User: The target is a surface-adhesin protein E-like domain-containing protein from Thermodesulfobium: MEDRWFLGVATEDEDYFIDTRSIQEENGFLEVIIKEVLKTESAKNRELEFIESKINKKVNLDHSLWKWRFNPKNMTYTILSIGYFDSDGKLLLNLKSDESDLHWEEIEPETAAENIFEAVKDVMQNKPERGL

The starting binder is a nanobody: QVQLVESGGGLVQAGGSLRLSCAASGFSISVWRMEWYRQAPGKEREGVAVLTAFGHGTRYADSVKGRFTISRDNAKNTVYLQMNSLKPEDTAVYYCNVQHPLRHPFGDNYWGQGTQVTVSA

Predicted complex (target, then binder):
Amino acid sequence: MEDRWFLGVATEDEDYFIDTRSIQEENGFLEVIIKEVLKTESAKNRELEFIESKINKKVNLDHSLWKWRFNPKNMTYTILSIGYFDSDGKLLLNLKSDESDLHWEEIEPETAAENIFEAVKDVMQNKPERGL
Amino acid sequence: QVQLVESGGGLVQAGGSLRLSCAASGFSISVWRMEWYRQAPGKEREGVAVLTAFGHGTRYADSVKGRFTISRDNAKNTVYLQMNSLKPEDTAVYYCNVQHPLRHPFGDNYWGQGTQVTVSA
């Protein structure tokens, strides 16, 4: 797969791209970076309100990068970190989970999480083996 | 600046319906876990319905399954709870709750003020 960013989910308000080069297995979990791009000014402005409240200054949001961890044994996922970026690639805000207090969400049918999980599995089936 | 404002509560006869709204501001609801909770007098707050992060996944407490439906309207940044076939046991203050999909020790679990639902026999 030559394209780094695979469009895994598109909704009215968001596109989610899979970073196909970030996919890895870690201690029985699958980990991947997902890029979120907000497609409407209303969705973008609402997320900007959140970001700006955390950093106390006005910025422009281009995209965010979300580190996902999937547990294939029980079909759950959690979010490990989020980085918010402007159009120049400058990191605006970085949020990280407390590894000792992760919140696991079920991978529900017909959701973005399910589509992302299936797309990650498809990429792994076609990816060159990685020795670790 | 995250705010949740519930509305749509009121007095209704058993067997009736109500639709609760939770209007959100200061974040986009599409990626956050949204929940409805309720608390009857003298009881602990209990989960009623869940709209999962990153999608349209829904879950319901057994006591309301088949009668209540959670949904969202991203254009209005609003979550709804459609309550049908209401029973006196559904009488409670109903709260919406949002959790940022990334867990933090502080500040990322937000509650509205609540809206009263009273179901008369």

How does it sit on the target?

Advisor: With each chain numbered sequentially, the binder's CDR1 lies against target Glu14, Phe50 and Trp66. In CDR2, Phe54 nestles among target aromatics, while Arg59 pairs with target glutamates. In CDR3, Leu102 rests on target strands bearing Ile79, Ile82 and Leu95. All structures and binding changes here are computed, and none is confirmed by measurement.

User: How would S30D with Y110R change the interaction?

Advisor: It is predicted to weaken. Binder Ser30 hydrogen-bonds to target Glu14, where aspartate could be repelled, and binder Tyr110 grazes target Lys54, where arginine could be too. The mutant has no reliable pose, so neither explanation is established.

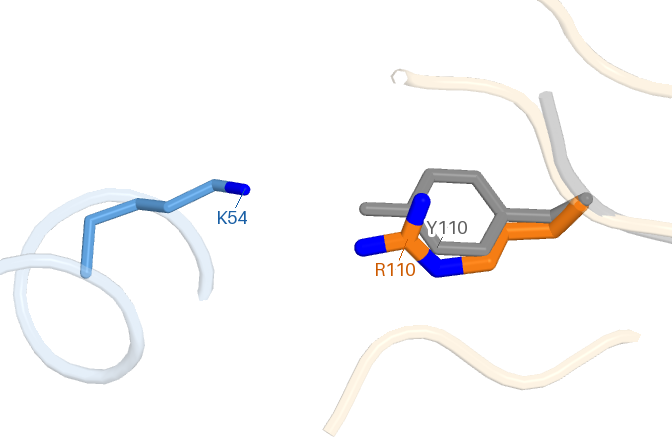
Y110R near target Lys54, overlaid on the earlier pose, with the old side chain gray, the new orange and the target blue. Only one of the repeated predictions is pictured each time, with dashes for its possible hydrogen bonds; the text goes by what most predictions agree on, which may be fewer bonds.

User: Does L102F reduce the binder's hold?

Advisor: Yes, the predicted hold is reduced. Binder Leu102 fits against target Ile79, Ser81, Ile82, Leu95 and Lys96. A rigid ring may be too bulky there, though the mutant cannot be placed confidently.

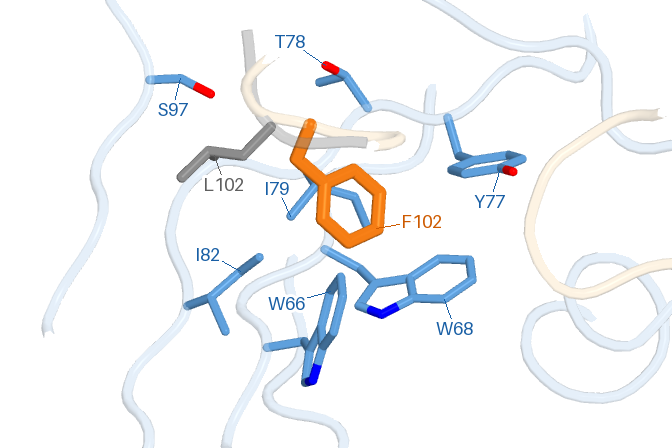
L102F overlaid on the earlier pose, near target Trp66, Ile79 and Ile82.

User: Were the binder to carry L102T, how would it fare?

Advisor: Likely worse than the working design. No dependable pose emerges, but the shorter, more polar threonine would presumably cover less of that hydrophobic patch.

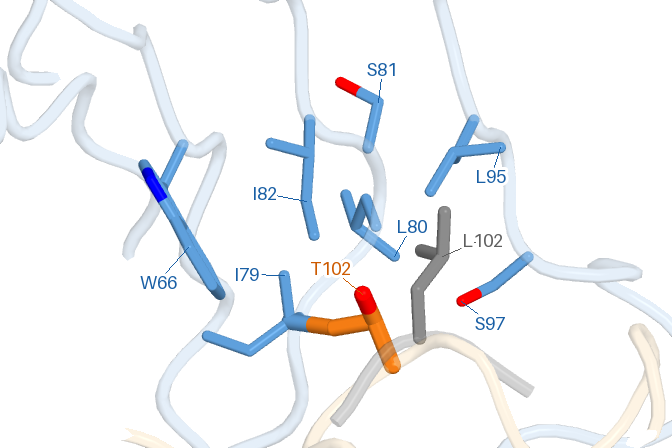
L102T with target Ile79, Ile82 and Leu95.

User: Is binding increased, decreased or unchanged by D108Y?

Advisor: Decreased, by prediction. Asp108 in CDR3 forms a salt bridge with target Lys54, which neutral tyrosine cannot replace. That may be the cost, although the new contacts are uncertain.

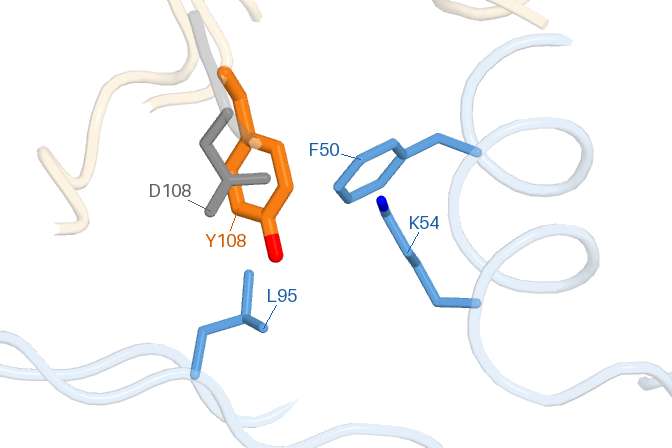
D108Y with target Phe50, Lys54 and Leu95.

User: Could V31H give a tighter hold?

Advisor: Yes, a tighter hold is expected. Val31 in CDR1 leans on target Trp66. Histidine keeps that contact and also touches and hydrogen-bonds to target Glu36, so a polar ring seems to suit this mixed aromatic and acidic spot. This mutant becomes the working design.

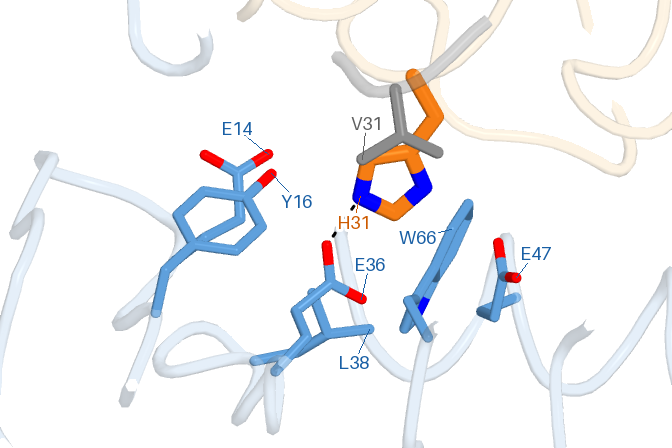
V31H with target Tyr16, Glu36 and Trp66.

User: How would H100Y with L102M change the interaction?

Advisor: It would weaken greatly in the model. Binder His100 lies against target Phe50, and binder Leu102 against the strand patch. A larger ring or an unbranched chain could upset CDR3's fit, but with two mutations and no trustworthy pose, the cause stays open.

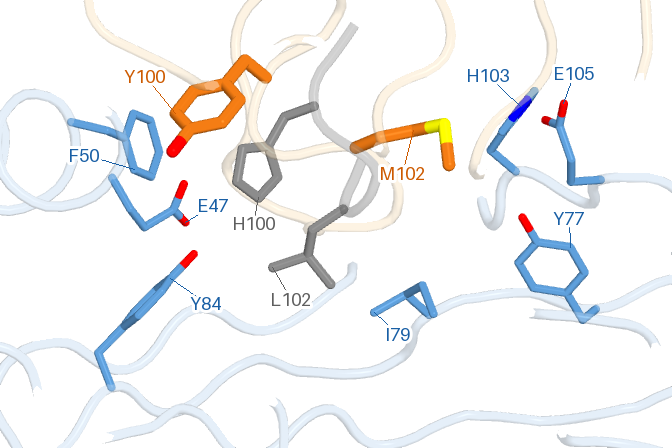
H100Y and L102M overlaid on the earlier pose, near target Phe50 and Ile79.

User: Does S30H with L102E reduce the hold?

Advisor: Yes, the computed hold is reduced. Histidine may disrupt the serine's hydrogen bond to target Glu14, while glutamate brings charge to leucine's hydrophobic neighbours. The pose is unresolved, and either could be responsible.

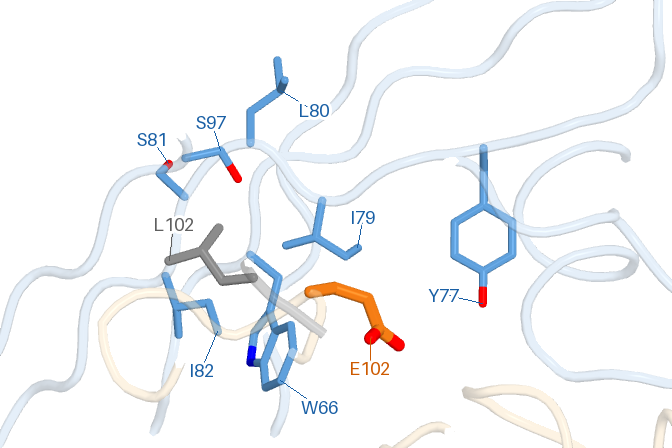
L102E overlaid on the earlier pose, near target Ile79 and Ile82.

User: With L102K, how would the binder fare?

Advisor: Likely far worse than the working design. Its placement is uncertain, but burying lysine's charge where leucine meets target Ile79, Ile82 and Leu95 would probably be costly.

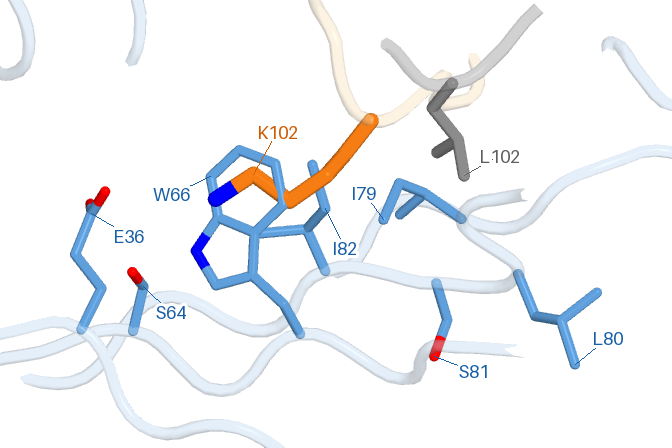
L102K overlaid on the earlier pose, near target Trp66, Ile79 and Ile82.

User: How would you classify the effect of S28R on binding?

Advisor: Predicted binding is increased. Ser28 in CDR1 only brushes target Arg46 and Glu47. Arginine forms salt bridges with target Glu14, Glu36 and Glu47 and lies along Leu38, Ala43 and Arg46, apparently supplying the reach and charge this acidic cluster suits. Binder Phe27 gains packing against target Phe50, while binder His31 loses its packing against Glu36. The mutation is carried forward.

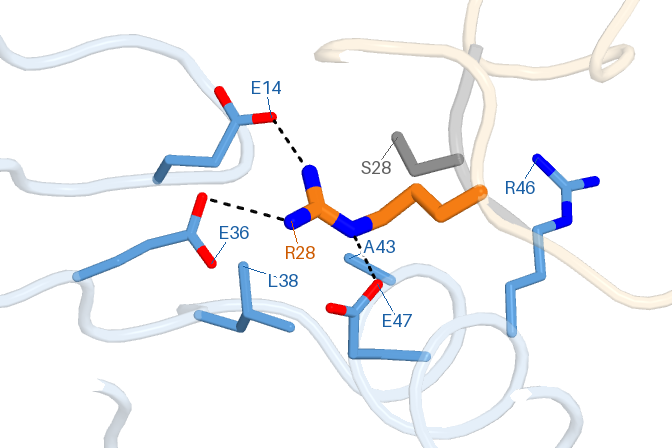
S28R with target Glu14, Glu36 and Glu47.

User: Could L102S tighten the hold?

Advisor: No, a looser hold is predicted. Serine merely skims target Ile79, Ile82 and Leu95, which leucine presses against, suggesting that nonpolar bulk matters here.

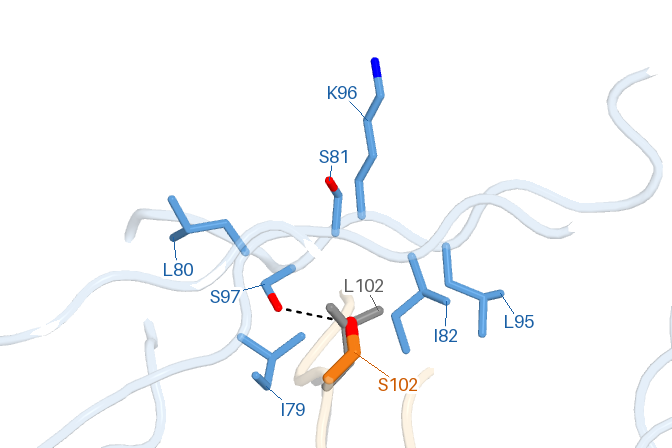
L102S with target Ile79, Ile82 and Leu95.

User: How would S30D alone change the interaction?

Advisor: It is expected to weaken sharply. The serine's hydrogen bond to target Glu14 gives way to a negative charge beside target Asp13 and Glu14. Repulsion seems to outweigh a new salt bridge with target Arg46.

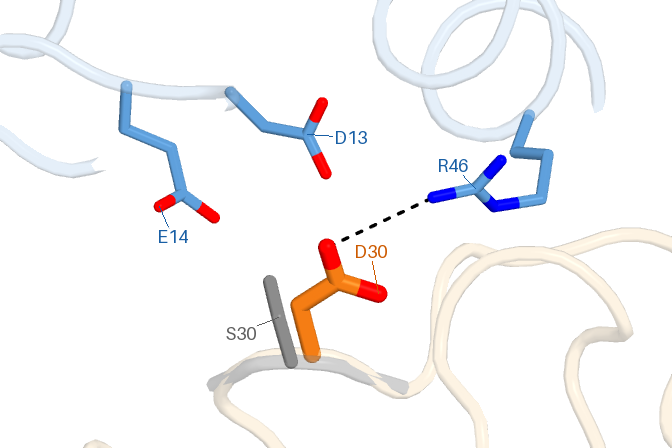
S30D with target Asp13, Glu14 and Arg46.

User: Does R28G reduce the hold?

Advisor: Yes, the modelled hold is reduced. Glycine makes a backbone hydrogen bond with target Arg46 but gives up arginine's salt bridges and packing, probably the main cost. Binder Gly26 also loses its hydrogen bond to target Glu49.

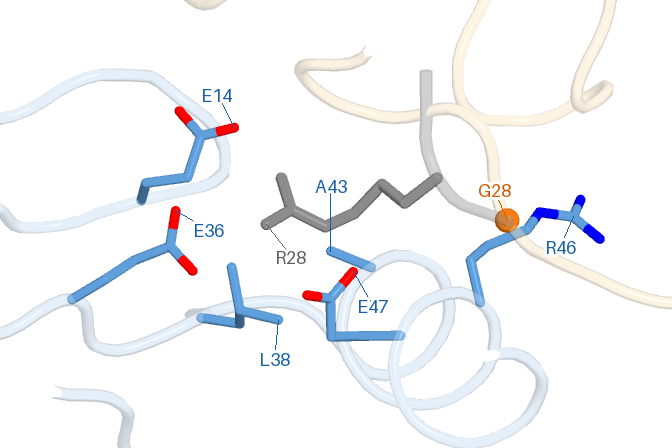
R28G with target Glu14, Glu36, Arg46 and Glu47.

User: Were the binder to carry F27L and Y110F, how would it fare?

Advisor: Likely on par with the working design, which stays as it is. Leucine only grazes target Phe50, where binder Phe27 packs, and binder position 110 loses its faint touch on target Lys54. Shifts in CDR3 may compensate: His100 moves from target Phe50 to Trp66, and Phe106 meets target Lys54.

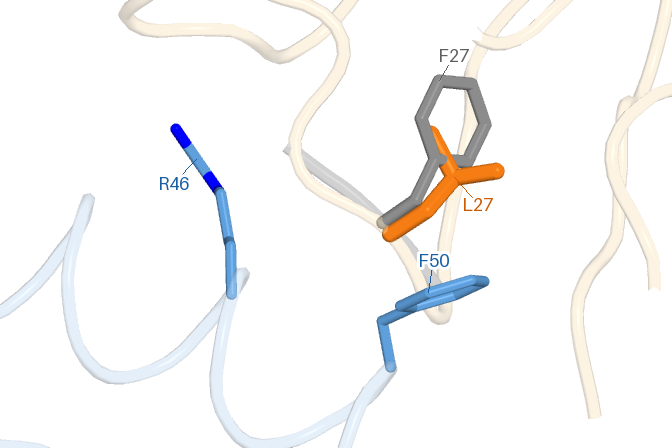
F27L with target Arg46 and Phe50.

User: Is binding increased, decreased or unchanged by F54W with R103A?

Advisor: Increased, according to the prediction. Like phenylalanine, binder Trp54 contacts target Tyr16, Trp66 and Trp68, but it trades Ile79 for Tyr77 and Ile116. Binder Ala103 keeps arginine's contact with target His103, touches the target's own Leu102 and hydrogen-bonds through its backbone to target Ser97. Binder Asp108 loses its salt bridge. Fuller aromatic packing or a closer-lying CDR3 could explain the gain, and both mutations are kept.

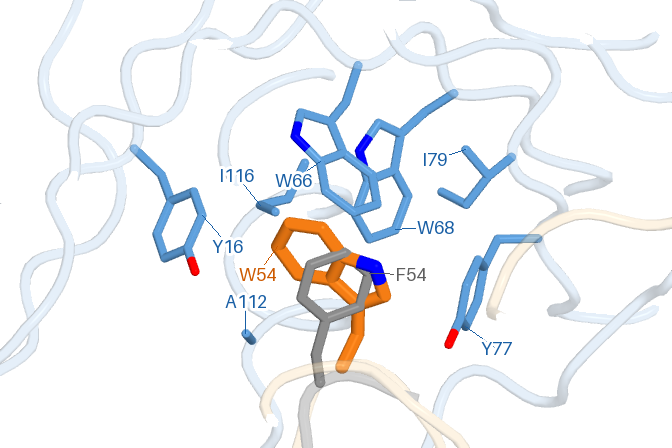
F54W with target Tyr16, Trp66, Trp68 and Tyr77.

User: Could H104L give a tighter hold?

Advisor: Yes, the computed hold is tighter. His104 in CDR3 makes a backbone hydrogen bond with target Asp98. Leucine instead rests on target Leu95, plausibly extending the hydrophobic contact, while binder Gln99 and His100 newly engage target His103. It joins the working design.

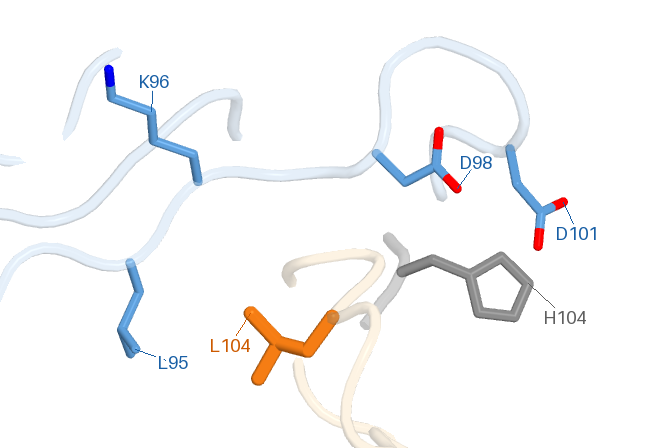
H104L with target Leu95 and Asp98.

User: How would A103M with F106V change the interaction?

Advisor: It is predicted to weaken greatly. Methionine still touches target His103 but lacks alanine's backbone hydrogen bonds to target Ser97 and Asp98. Valine loses phenylalanine's packing against target Lys54 and Leu95. Either could unseat CDR3, whose Gln99 and His100 also lose contacts with target His103.

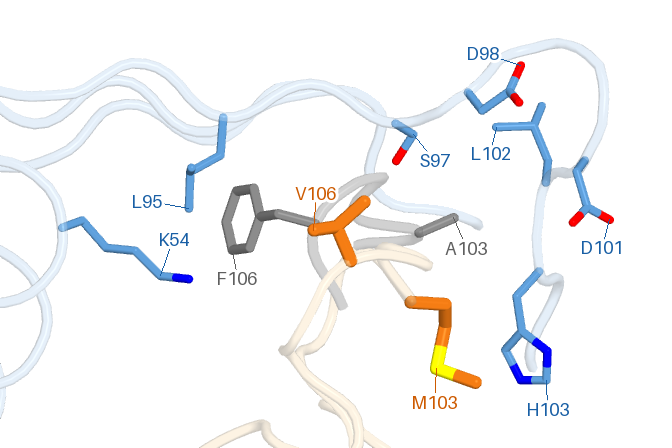
A103M and F106V with target Lys54, Leu95, Ser97 and His103.

User: Does P101Q reduce the hold?

Advisor: Yes, the expected hold is much reduced. Pro101 in CDR3 sits against target Trp66, whereas glutamine meets target Ile79. Binder Gly26 and Asn74 lose backbone hydrogen bonds to the target too, so proline's rigidity may help seat the whole nanobody.

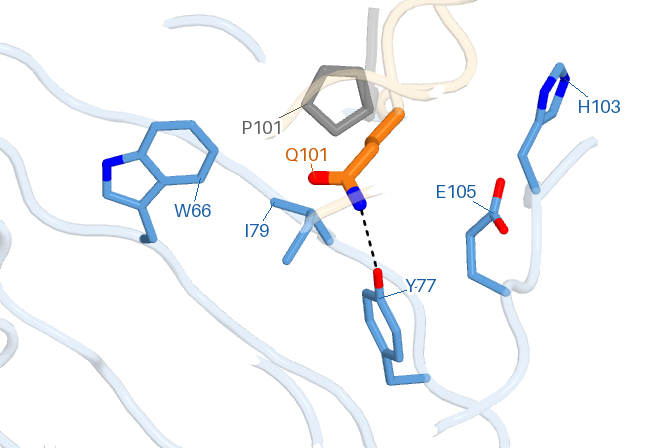
P101Q with target Trp66 and Ile79.

User: Which design comes out best, and what does this target want?

Advisor: The best carries S28R, V31H, F54W, R103A and H104L, and is predicted to bind far better than the start, with a confidently modelled interface: QVQLVESGGGLVQAGGSLRLSCAASGFRISHWRMEWYRQAPGKEREGVAVLTAWGHGTRYADSVKGRFTISRDNAKNTVYLQMNSLKPEDTAVYYCNVQHPLALPFGDNYWGQGTQVTVSA

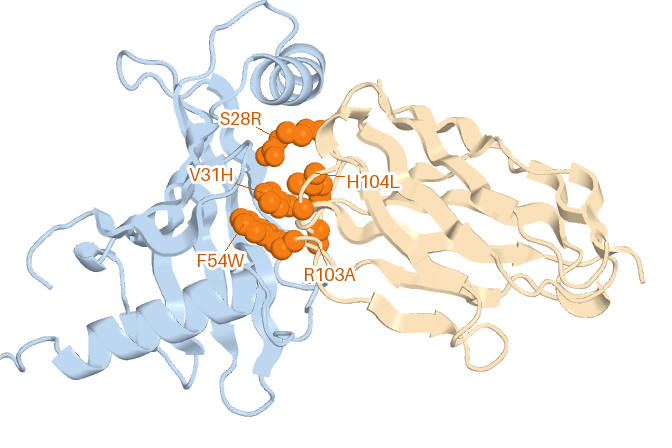
The final complex, with the target pale blue, the binder pale orange and the mutated side chains as orange spheres.

In CDR1, the predictions favor a long, positive Arg28 for the target's glutamates, a small, neutral Ser30 beside target Glu14, and a polar ring at His31 between target Glu36 and Trp66. In CDR2, they favor an aromatic at 54, with tryptophan supported only alongside Ala103. In CDR3, they favor Pro101 against target Trp66, and Leu102 and Leu104 on the hydrophobic strands. Small Ala103 and aromatic Phe106 look useful too, though that evidence comes from paired mutations.

They disfavor aspartate at binder position 30, glycine at 28, glutamine at 101 and, in the starting design, tyrosine at 108. Every mutant replacing binder Leu102 is predicted to bind worse, suggesting that this site needs leucine's shape as well as its hydrophobicity.